# Fitting a minibinder to a MerR family regulator

Let's begin with the surface our binder covers. It belongs to a MerR family transcriptional regulator from Actinomycetes, and it offers a helical patch of small residues bordered by arginines and histidines.

Here is the target: MTPHGQRIGDAAATLGVATHVLRHWEDVGLLRPARLSSGHRAYDEQTIGQARMIQICQRAGLSLADIGALGASDRARRIELIERKRAELAEHLDRVRRADEFLAHIVNCTHHVISECPECSELVGDQALRPRSTR

And here is our starting binder, 66 residues long: SREEFLERKAELERRLQTLKDSIEHDAKVIAERGGKVSKNQREDYEDAQETYAEVAAEYEALLAAA

This is the structural model for those sequences.
Amino acid sequence: MTPHGQRIGDAAATLGVATHVLRHWEDVGLLRPARLSSGHRAYDEQTIGQARMIQICQRAGLSLADIGALGASDRARRIELIERKRAELAEHLDRVRRADEFLAHIVNCTHHVISECPECSELVGDQALRPRSTR
Amino acid sequence: SREEFLERKAELERRLQTLKDSIEHDAKVIAERGGKVSKNQREDYEDAQETYAEVAAEYEALLAAA
């Protein structure tokens, strides 16, 4: 890392984000890289960190508008938005957890066929009777 | 070590791919507009090309040393 920051090509390579995407984030006000006397953008450590935060938020399912709202909103509105996204993630995690538990049971089952395992047969029978989500 | 070599190789390959995507996107936009793009867009395109050359040289040096 240099004391003057990285050029946009270096920043793109470091972040794994195409240069036109970084320009877009600047255009919509999420990044404010400094300008050198030459006019070139300088991505200092703080700006790189902000870009990584944008990436993390996007992976969590936040839109650029959501990310902008987090930066501009009072605490109560930020908490409301975050709690809504957390609830969505919790529902997804629960689905994944139940799927993993089913597969782990199958891996540990010593029977040659599922119908010979009471626990496997119960899970299959429940699902075979009708599709449904379990909360 | 072999693990360090493979990790560095993969890192440089990721950097090259990102820069290639950037260059191709900007080259397409510049061509579509007959070269009439902002100074910022042209400079970003040139920065990506320069960075690509630097990373490519590092990548080739890594392969030659293996």
């Amino acid at each position: 890392m240099t004391p003057h920051g990285q050029r946009i090509g270096d920043a793109a390579a470091t972040l794994g984000v195409a240069t036109h995407v970084l320009r877009h984030w600047e255009d919509v006000g999420l990044l404010r890289p400094a300008r050198l006397s030459s006019g070139h953008r300088a991505y200092d450590e703080q700006t790189i960190g902000q870009a990584r935060m944008i990436q993390i938020c996007q992976r969590a399912g936040l839109s650029l508008a959501d990310i902008g709202a987090l930066g501009a909103s009072d605490r109560a509105r930020r908490i409301e938005l975050i709690e809504r996204k957390r609830a969505e993630l919790a529902e997804h995690l629960d689905r994944v957890r139940r799927a993993d538990e089913f597969l782990a049971h199958i891996v540990n089952c010593t029977h040659h066929v599922i119908s010979e395992c009471p626990e496997c047969s119960e899970l299959v029978g429940d699902q075979a009777l009708r599709p449904r989500s379990t909360r | 070590s072999r693990e360090e070599f493979l990790e560095r190789k993969a890192e440089l390959e990721r950097r090259l791919q990102t820069l290639k995507d950037s260059i191709e996107h900007d080259a397409k936009v510049i061509a579509e507009r007959g070269g009439k793009v902002s100074k910022n867009q042209r400079e970003d395109y040139e920065d990506a090309q320069e960075t690509y050359a630097e990373v490519a040289a590092e990548y080739e040096a890594l392969l030659a040393a293996a």

The binder's first helix runs across the target from Ala13 to His20 and Arg23, while its second lies along the target's Arg7 to Asp10 and reaches Arg35, His40 and Arg41. Every structure and every effect on binding here is computed, a prediction model's judgment of the interface, and none is measured. Each round changes the running best and is compared with it.

## Round 1: E7R, T18S, D47Q

With E7R, T18S and D47Q, the design is predicted to bind far more weakly, so we keep the start. Binder position 7 has no steady contact, but Thr18 rests against target Ala12, Gly16 and Val17, and binder Asp47 forms a salt bridge with target Arg7. Losing a methyl group or a charge could matter. The variant cannot be placed reliably, however, so we have no new contacts to inspect.

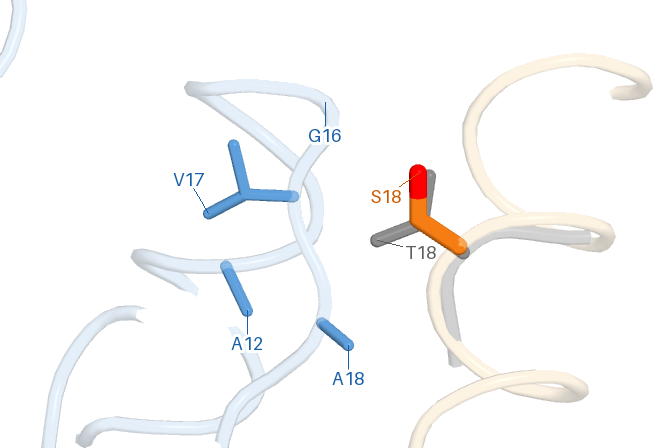
T18S beside target Ala12, Gly16 and Val17, with the old side chain gray, the new one orange and target residues blue. In every panel, a dashed line is a polar contact in that particular model; the discussion ignores those that don't recur across predictions.

## Round 2: H25S, N40E, Q41T

Next come H25S, N40E and Q41T, and predicted binding is much weaker. Binder His25 leans on target His20, a contact serine may be too short to keep. Binder Asn40 hydrogen-bonds to target Arg35, and binder Gln41 only grazes target Arg23. Glutamate near an arginine sounds reasonable, but without a dependable pose we cannot judge it separately.

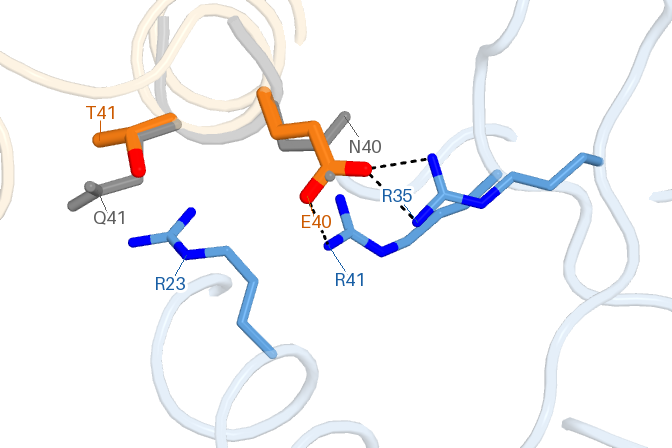
N40E and Q41T near target Arg23, Arg35 and Arg41.

## Round 3: T18S, D26M, D44A

T18S, D26M and D44A give a design predicted to bind far more weakly. The binder's Asp26 and Asp44 both pair with target Arg23, and Asp44 also with target Arg41. Methionine and alanine would leave those positive charges unanswered, a plausible cause, though the binder's Thr18 is trimmed too.

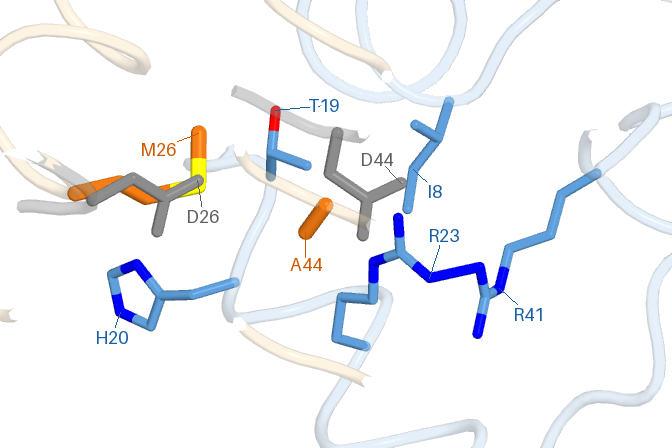
D44A and D26M with target Ile8, Arg23 and Arg41.

## Round 4: H25Y, E43M, D44E

Now take H25Y, E43M and D44E. This design is predicted to bind more tightly, and all three changes enter the running best. Binder Tyr25 keeps the contact with target His20, while Met43 lies against target Gly39 as well as His40. Binder Glu44 preserves the salt bridges to target Arg23 and Arg41, though it no longer nestles against Arg23.

Elsewhere, binder Thr51 gains a hydrogen bond to target Asp10, and binder Asp47 loses touch with target Ile8. Broader packing with the key charge retained may explain the gain, but no single change can claim it.

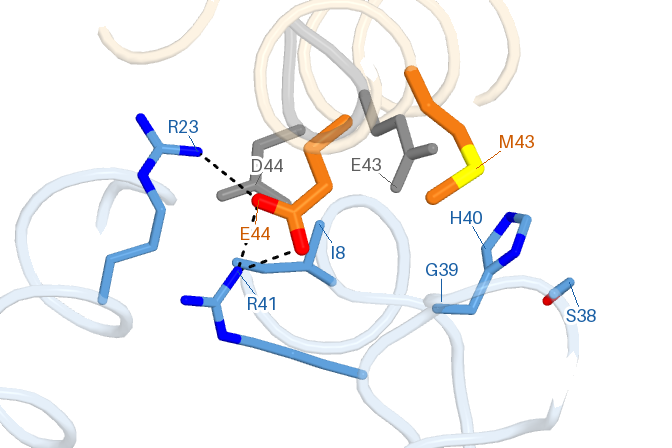
D44E and E43M with target Arg23, Gly39, His40 and Arg41.

## Round 5: Y25L, M43A, E44D

Y25L, M43A and E44D revisit those positions, and the result is predicted to bind much more weakly. The binder gives up its ring against target His20 and most of the side chain covering target Gly39 and His40. Its acid at 44 also shortens. Lost packing and lost reach are both candidates.

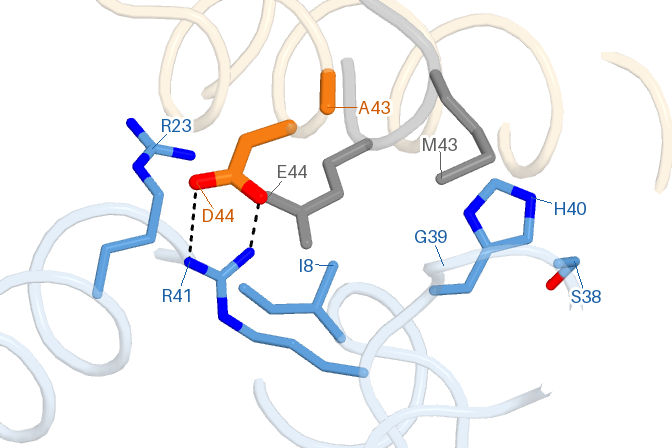
E44D and M43A with target Arg23, Gly39, His40 and Arg41.

## Round 6: R15E, E44D

What about R15E with E44D? Predicted binding falls sharply. Binder Arg15 sits against target Ala13 without a salt bridge, so the contacts offer no clear reason for its charge to matter. Aspartate at binder position 44 reaches target Arg23 and Arg41 in the starting design, so we cannot simply call it too short.

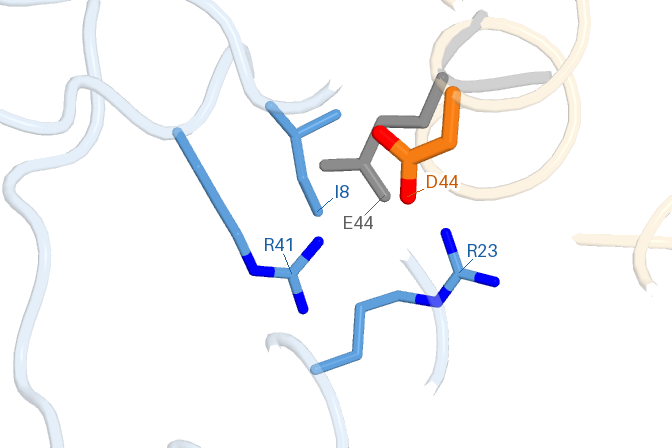
E44D, overlaid on the earlier pose, near target Ile8, Arg23 and Arg41.

## Round 7: S22Y, D26Y, E50Q

The variant carrying S22Y, D26Y and E50Q is predicted to bind far more weakly. Binder Ser22 hydrogen-bonds to the backbone of target Thr19, a close approach that probably leaves little room for tyrosine. The other changes remove the acids that pair with target Arg23 and Arg7, so shape and charge may both suffer.

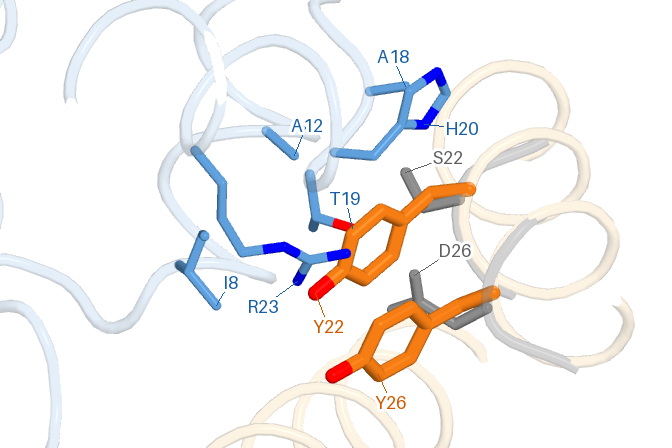
S22Y and D26Y, overlaid on the earlier pose, near target Thr19 and Arg23.

## Round 8: D26E, E44R, E54R

With D26E, E44R and E54R, modelled binding is much weaker. Binder position 26 stays acidic, and an arginine at 54 might even suit nearby target Asp10. The likeliest trouble is binder Arg44, which would point a positive charge at target Arg23 and Arg41, though this round does not isolate it.

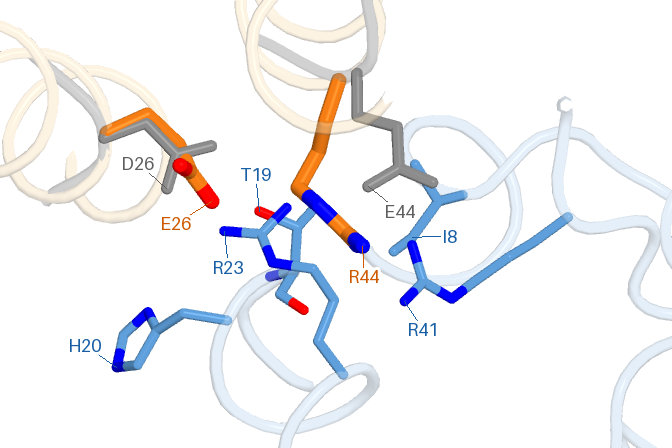
E44R and D26E, overlaid on the earlier pose, near target Arg23 and Arg41.

## Round 9: A48K, E54Q

A48K and E54Q yield a design predicted to bind far more weakly. Neutralizing binder Glu54 should ease repulsion from target Asp10, although that glutamate pairs with target Arg7 in the starting design. Binder Ala48 just brushes target Gly9, and a long, charged lysine may not fit there.

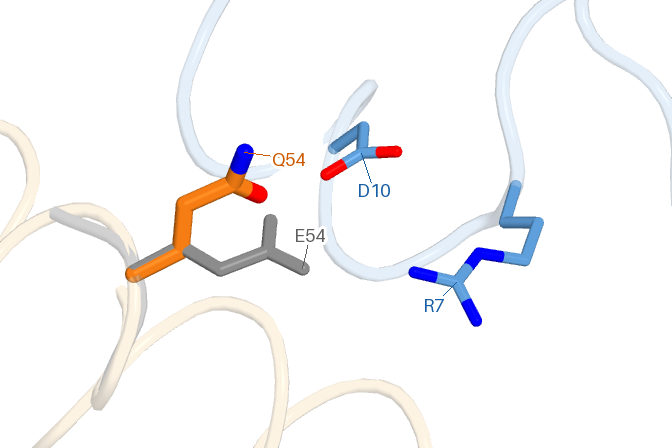
E54Q, overlaid on the earlier pose, near target Arg7 and Asp10.

## Round 10: Y25Q, D47E, E54F

Consider Y25Q, D47E and E54F: predicted binding drops steeply. Binder Asp47 pairs with target Arg7 and hydrogen-bonds to target His40. Glutamate keeps the charge, but its extra carbon could spoil that geometry. The binder also loses its ring beside target His20 and puts a greasy one near the charged target Asp10.

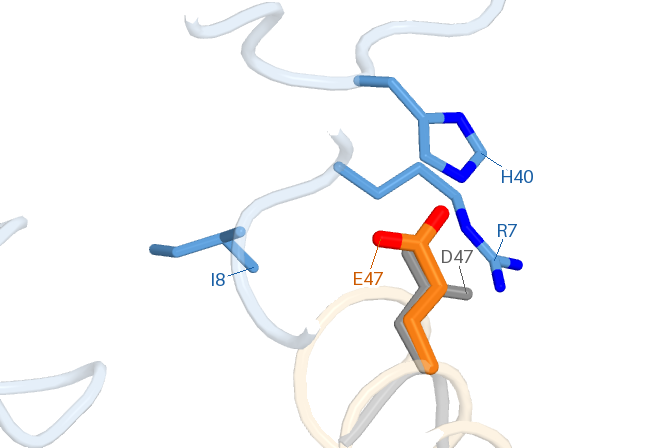
D47E, overlaid on the earlier pose, near target Arg7, Ile8 and His40.

## Round 11: N40Q, T51V

With N40Q and T51V, the design is predicted to bind more tightly, and we carry both forward. Binder Asn40 only skims target Arg35 and Gly39, whereas the longer glutamine hydrogen-bonds to the Gly39 backbone. Binder Val51 still covers target Gly9 and Asp10, while giving up threonine's hydrogen bond to Asp10. Valine and threonine have nearly the same shape, which suggests that fit matters more here than the hydroxyl.

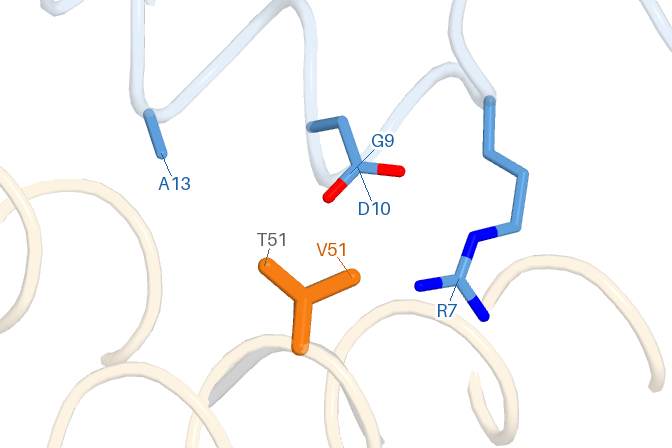
T51V beside target Gly9 and Asp10.

## Round 12: R15M, T18Q, E50D

R15M, T18Q and E50D leave the design predicted to bind much more weakly. The binder's Arg15 and Thr18 cover target Ala12, Ala13, Gly16 and Val17, where compact threonine may sit better than glutamine. Shortening binder Glu50 could also strain its salt bridge to target Arg7.

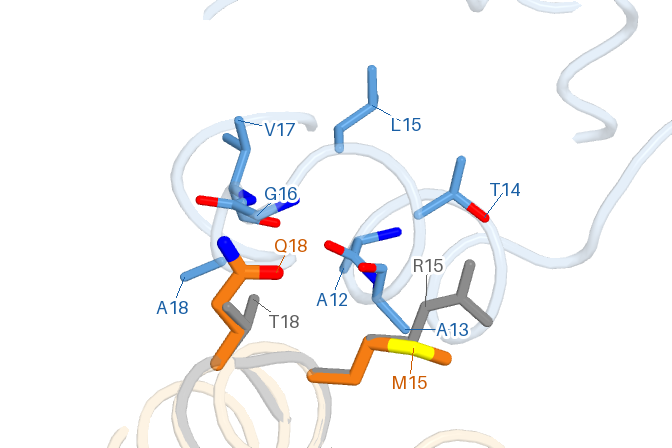
T18Q and R15M, overlaid on the earlier pose, near target Ala12, Ala13, Gly16 and Val17.

## Round 13: R15H, E50Y, E54Y

Now we have R15H, E50Y and E54Y, and computed binding is far weaker. In the running best, both Glu50 and Glu54 pair with target Arg7, and tyrosines cannot supply that charge. Histidine at binder position 15 may also cover target Ala13 less well.

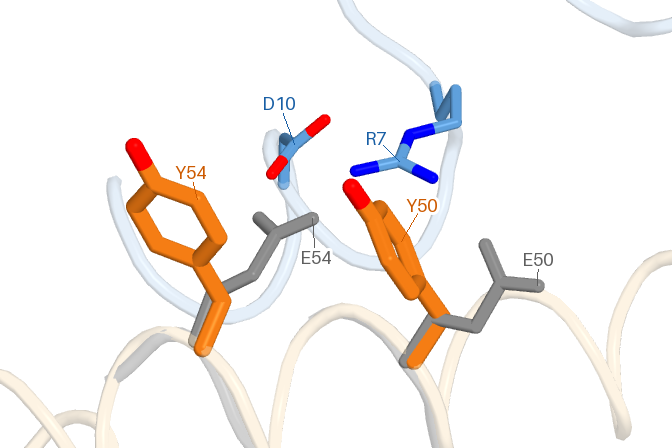
E50Y and E54Y, overlaid on the earlier pose, near target Arg7 and Asp10.

## Round 14: D21E, D47N, V55T

D21E, D47N and V55T give a design predicted to bind more tightly, and it becomes the running best. Binder Asp21 has no lasting contact, but the longer glutamate reaches target Ala18 and His20. Binder Asp47 by now only grazes target Arg7 and His40; asparagine settles against Arg7 and hydrogen-bonds to the backbone of target Gly9. Binder position 55 makes no steady contact either way.

Meanwhile, binder Gln40 trades its bond to target Gly39 for one to Arg35, and binder Glu54 loses its salt bridge to target Arg7. The new contacts seem to outweigh these losses.

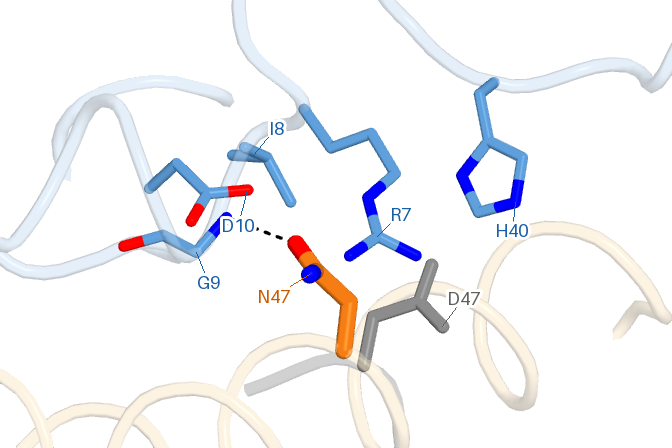
D47N beside target Arg7, Gly9 and His40.

## Round 15: E21K, E44Q, N47H

After E21K, E44Q and N47H, the design is predicted to bind far more weakly. Glutamine at binder position 44 keeps glutamate's size but cannot form salt bridges with target Arg23 and Arg41. Histidine may fit poorly by the backbone of target Gly9, and lysine reverses the charge beside target His20.

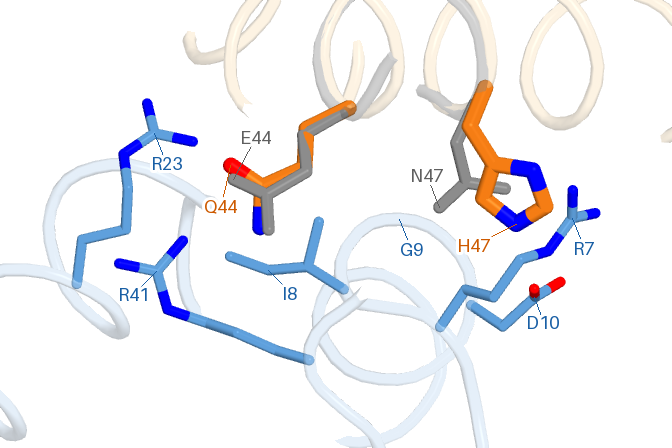
N47H and E44Q, overlaid on the earlier pose, near target Gly9, Arg23 and Arg41.

## Round 16: L19K, S22G

Pair L19K with S22G, and predicted binding is much weaker. Binder Leu19 covers target Gly9 and Ala13, a nonpolar spot where burying lysine's charge would probably be costly. Glycine removes the binder hydroxyl that bonds to target Thr19, and it tends to loosen helices.

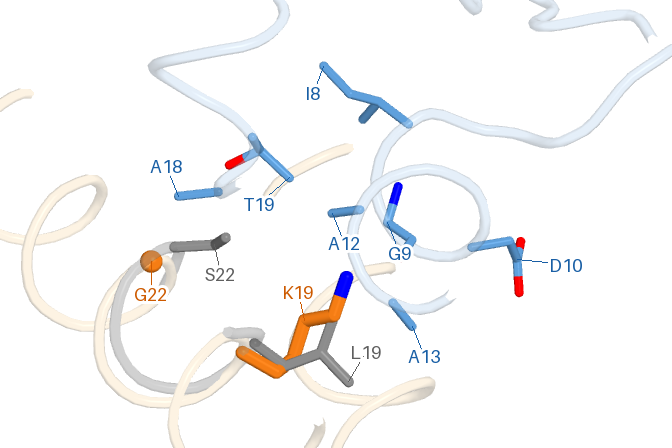
L19K and S22G, overlaid on the earlier pose, near target Gly9, Ala13 and Thr19.

## Round 17: L19F, Q40E, N47Q

The design with L19F, Q40E and N47Q is predicted to bind far more weakly. Phenylalanine stays nonpolar but may crowd target Gly9 and Ala13, and glutamine at binder position 47 may overshoot the Gly9 backbone. Binder Glu40 could in principle pair with target Arg35, yet both variants containing it fare badly.

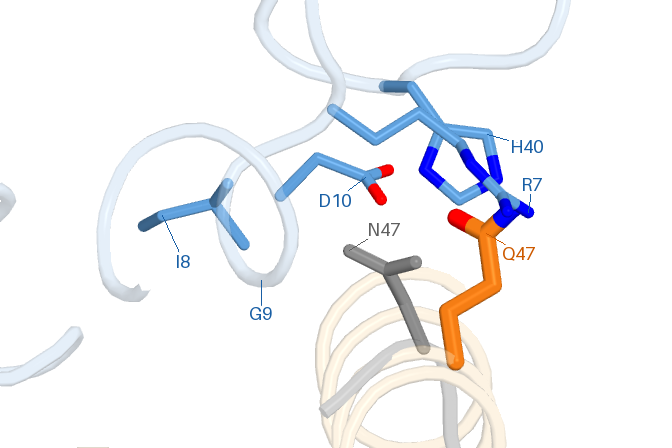
N47Q, overlaid on the earlier pose, near target Arg7 and Gly9.

## Round 18: E21S, D26W, V51Q

For E21S, D26W and V51Q, the prediction is much weaker binding. Serine probably falls short of target Ala18 and His20, tryptophan removes an acid facing target Arg23, and glutamine replaces a compact contact over target Gly9 and Asp10. Any of these could contribute.

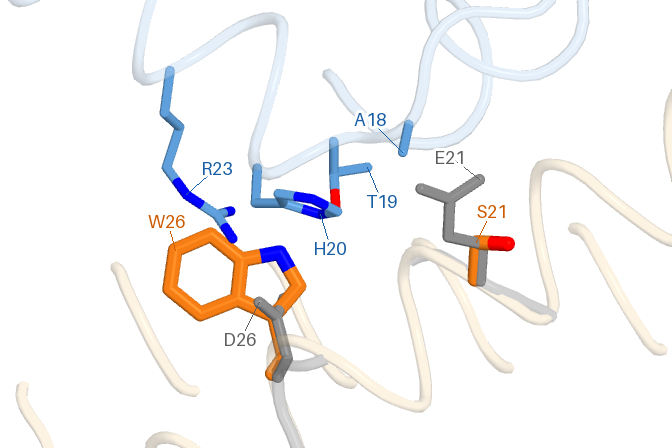
D26W and E21S, overlaid on the earlier pose, near target Ala18, His20 and Arg23.

## Round 19: E44L, N47Q

With E44L and N47Q, the design is predicted to bind far more weakly. Leucine might still touch target Ile8, but it offers no charge to target Arg23 and Arg41. The longer amide at binder position 47 again risks the backbone bond to target Gly9.

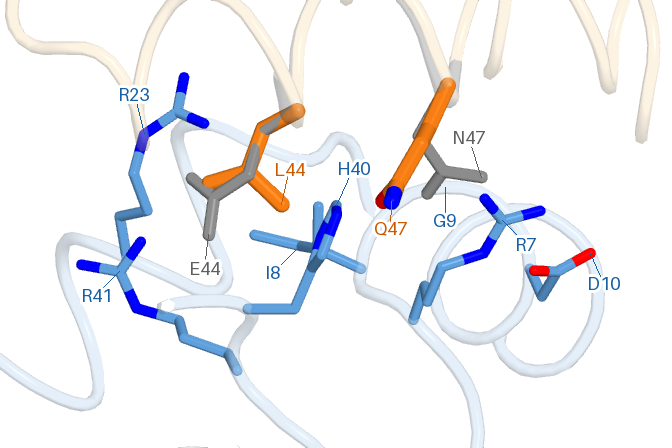
E44L and N47Q, overlaid on the earlier pose, near target Ile8, Gly9, Arg23 and Arg41.

## What this target wants

The overall best comes from round 14 and carries D21E, H25Y, N40Q, E43M, D44E, D47N, T51V and V55T. Its interface is modelled with confidence, and it is predicted to bind far more tightly than the start.

Here is its sequence: SREEFLERKAELERRLQTLKESIEYDAKVIAERGGKVSKQQRMEYENAQEVYAETAAEYEALLAAA

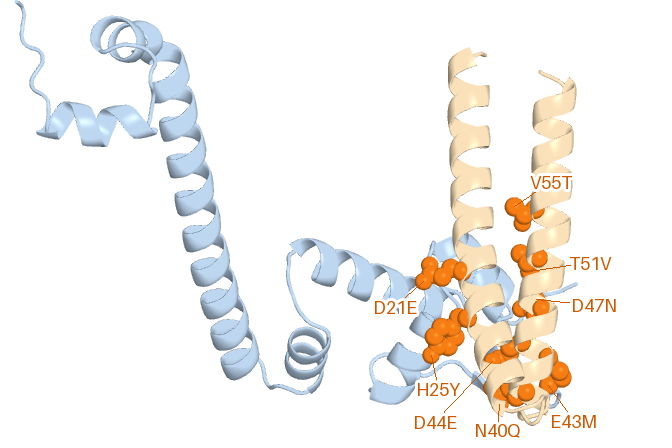
The final complex, with the target pale blue, the binder pale orange and side chains that differ from the start as orange spheres.

Our lessons are inferences, because changes always come in groups and none of the rejected variants has a trustworthy pose. Most clearly, the predictions favor acids facing the target's arginines: binder Asp26 at Arg23, Glu44 at Arg23 and Arg41, and Glu50 at Arg7.

Over the target's glycines and alanines, they favor modest side chains, the binder's Thr18, Leu19 and Val51, with Arg15 alongside. They favor short polar groups, binder Ser22 and Asn47, for bonding to the target's backbone. Around target His20 they favor the reach of binder Glu21 and the ring of Tyr25, and near target Arg35, the neutral amide of binder Gln40.

What they disfavor are combinations that strip or reverse those acids, put bulk or charge against the small target residues, or lengthen the side chain at binder position 47.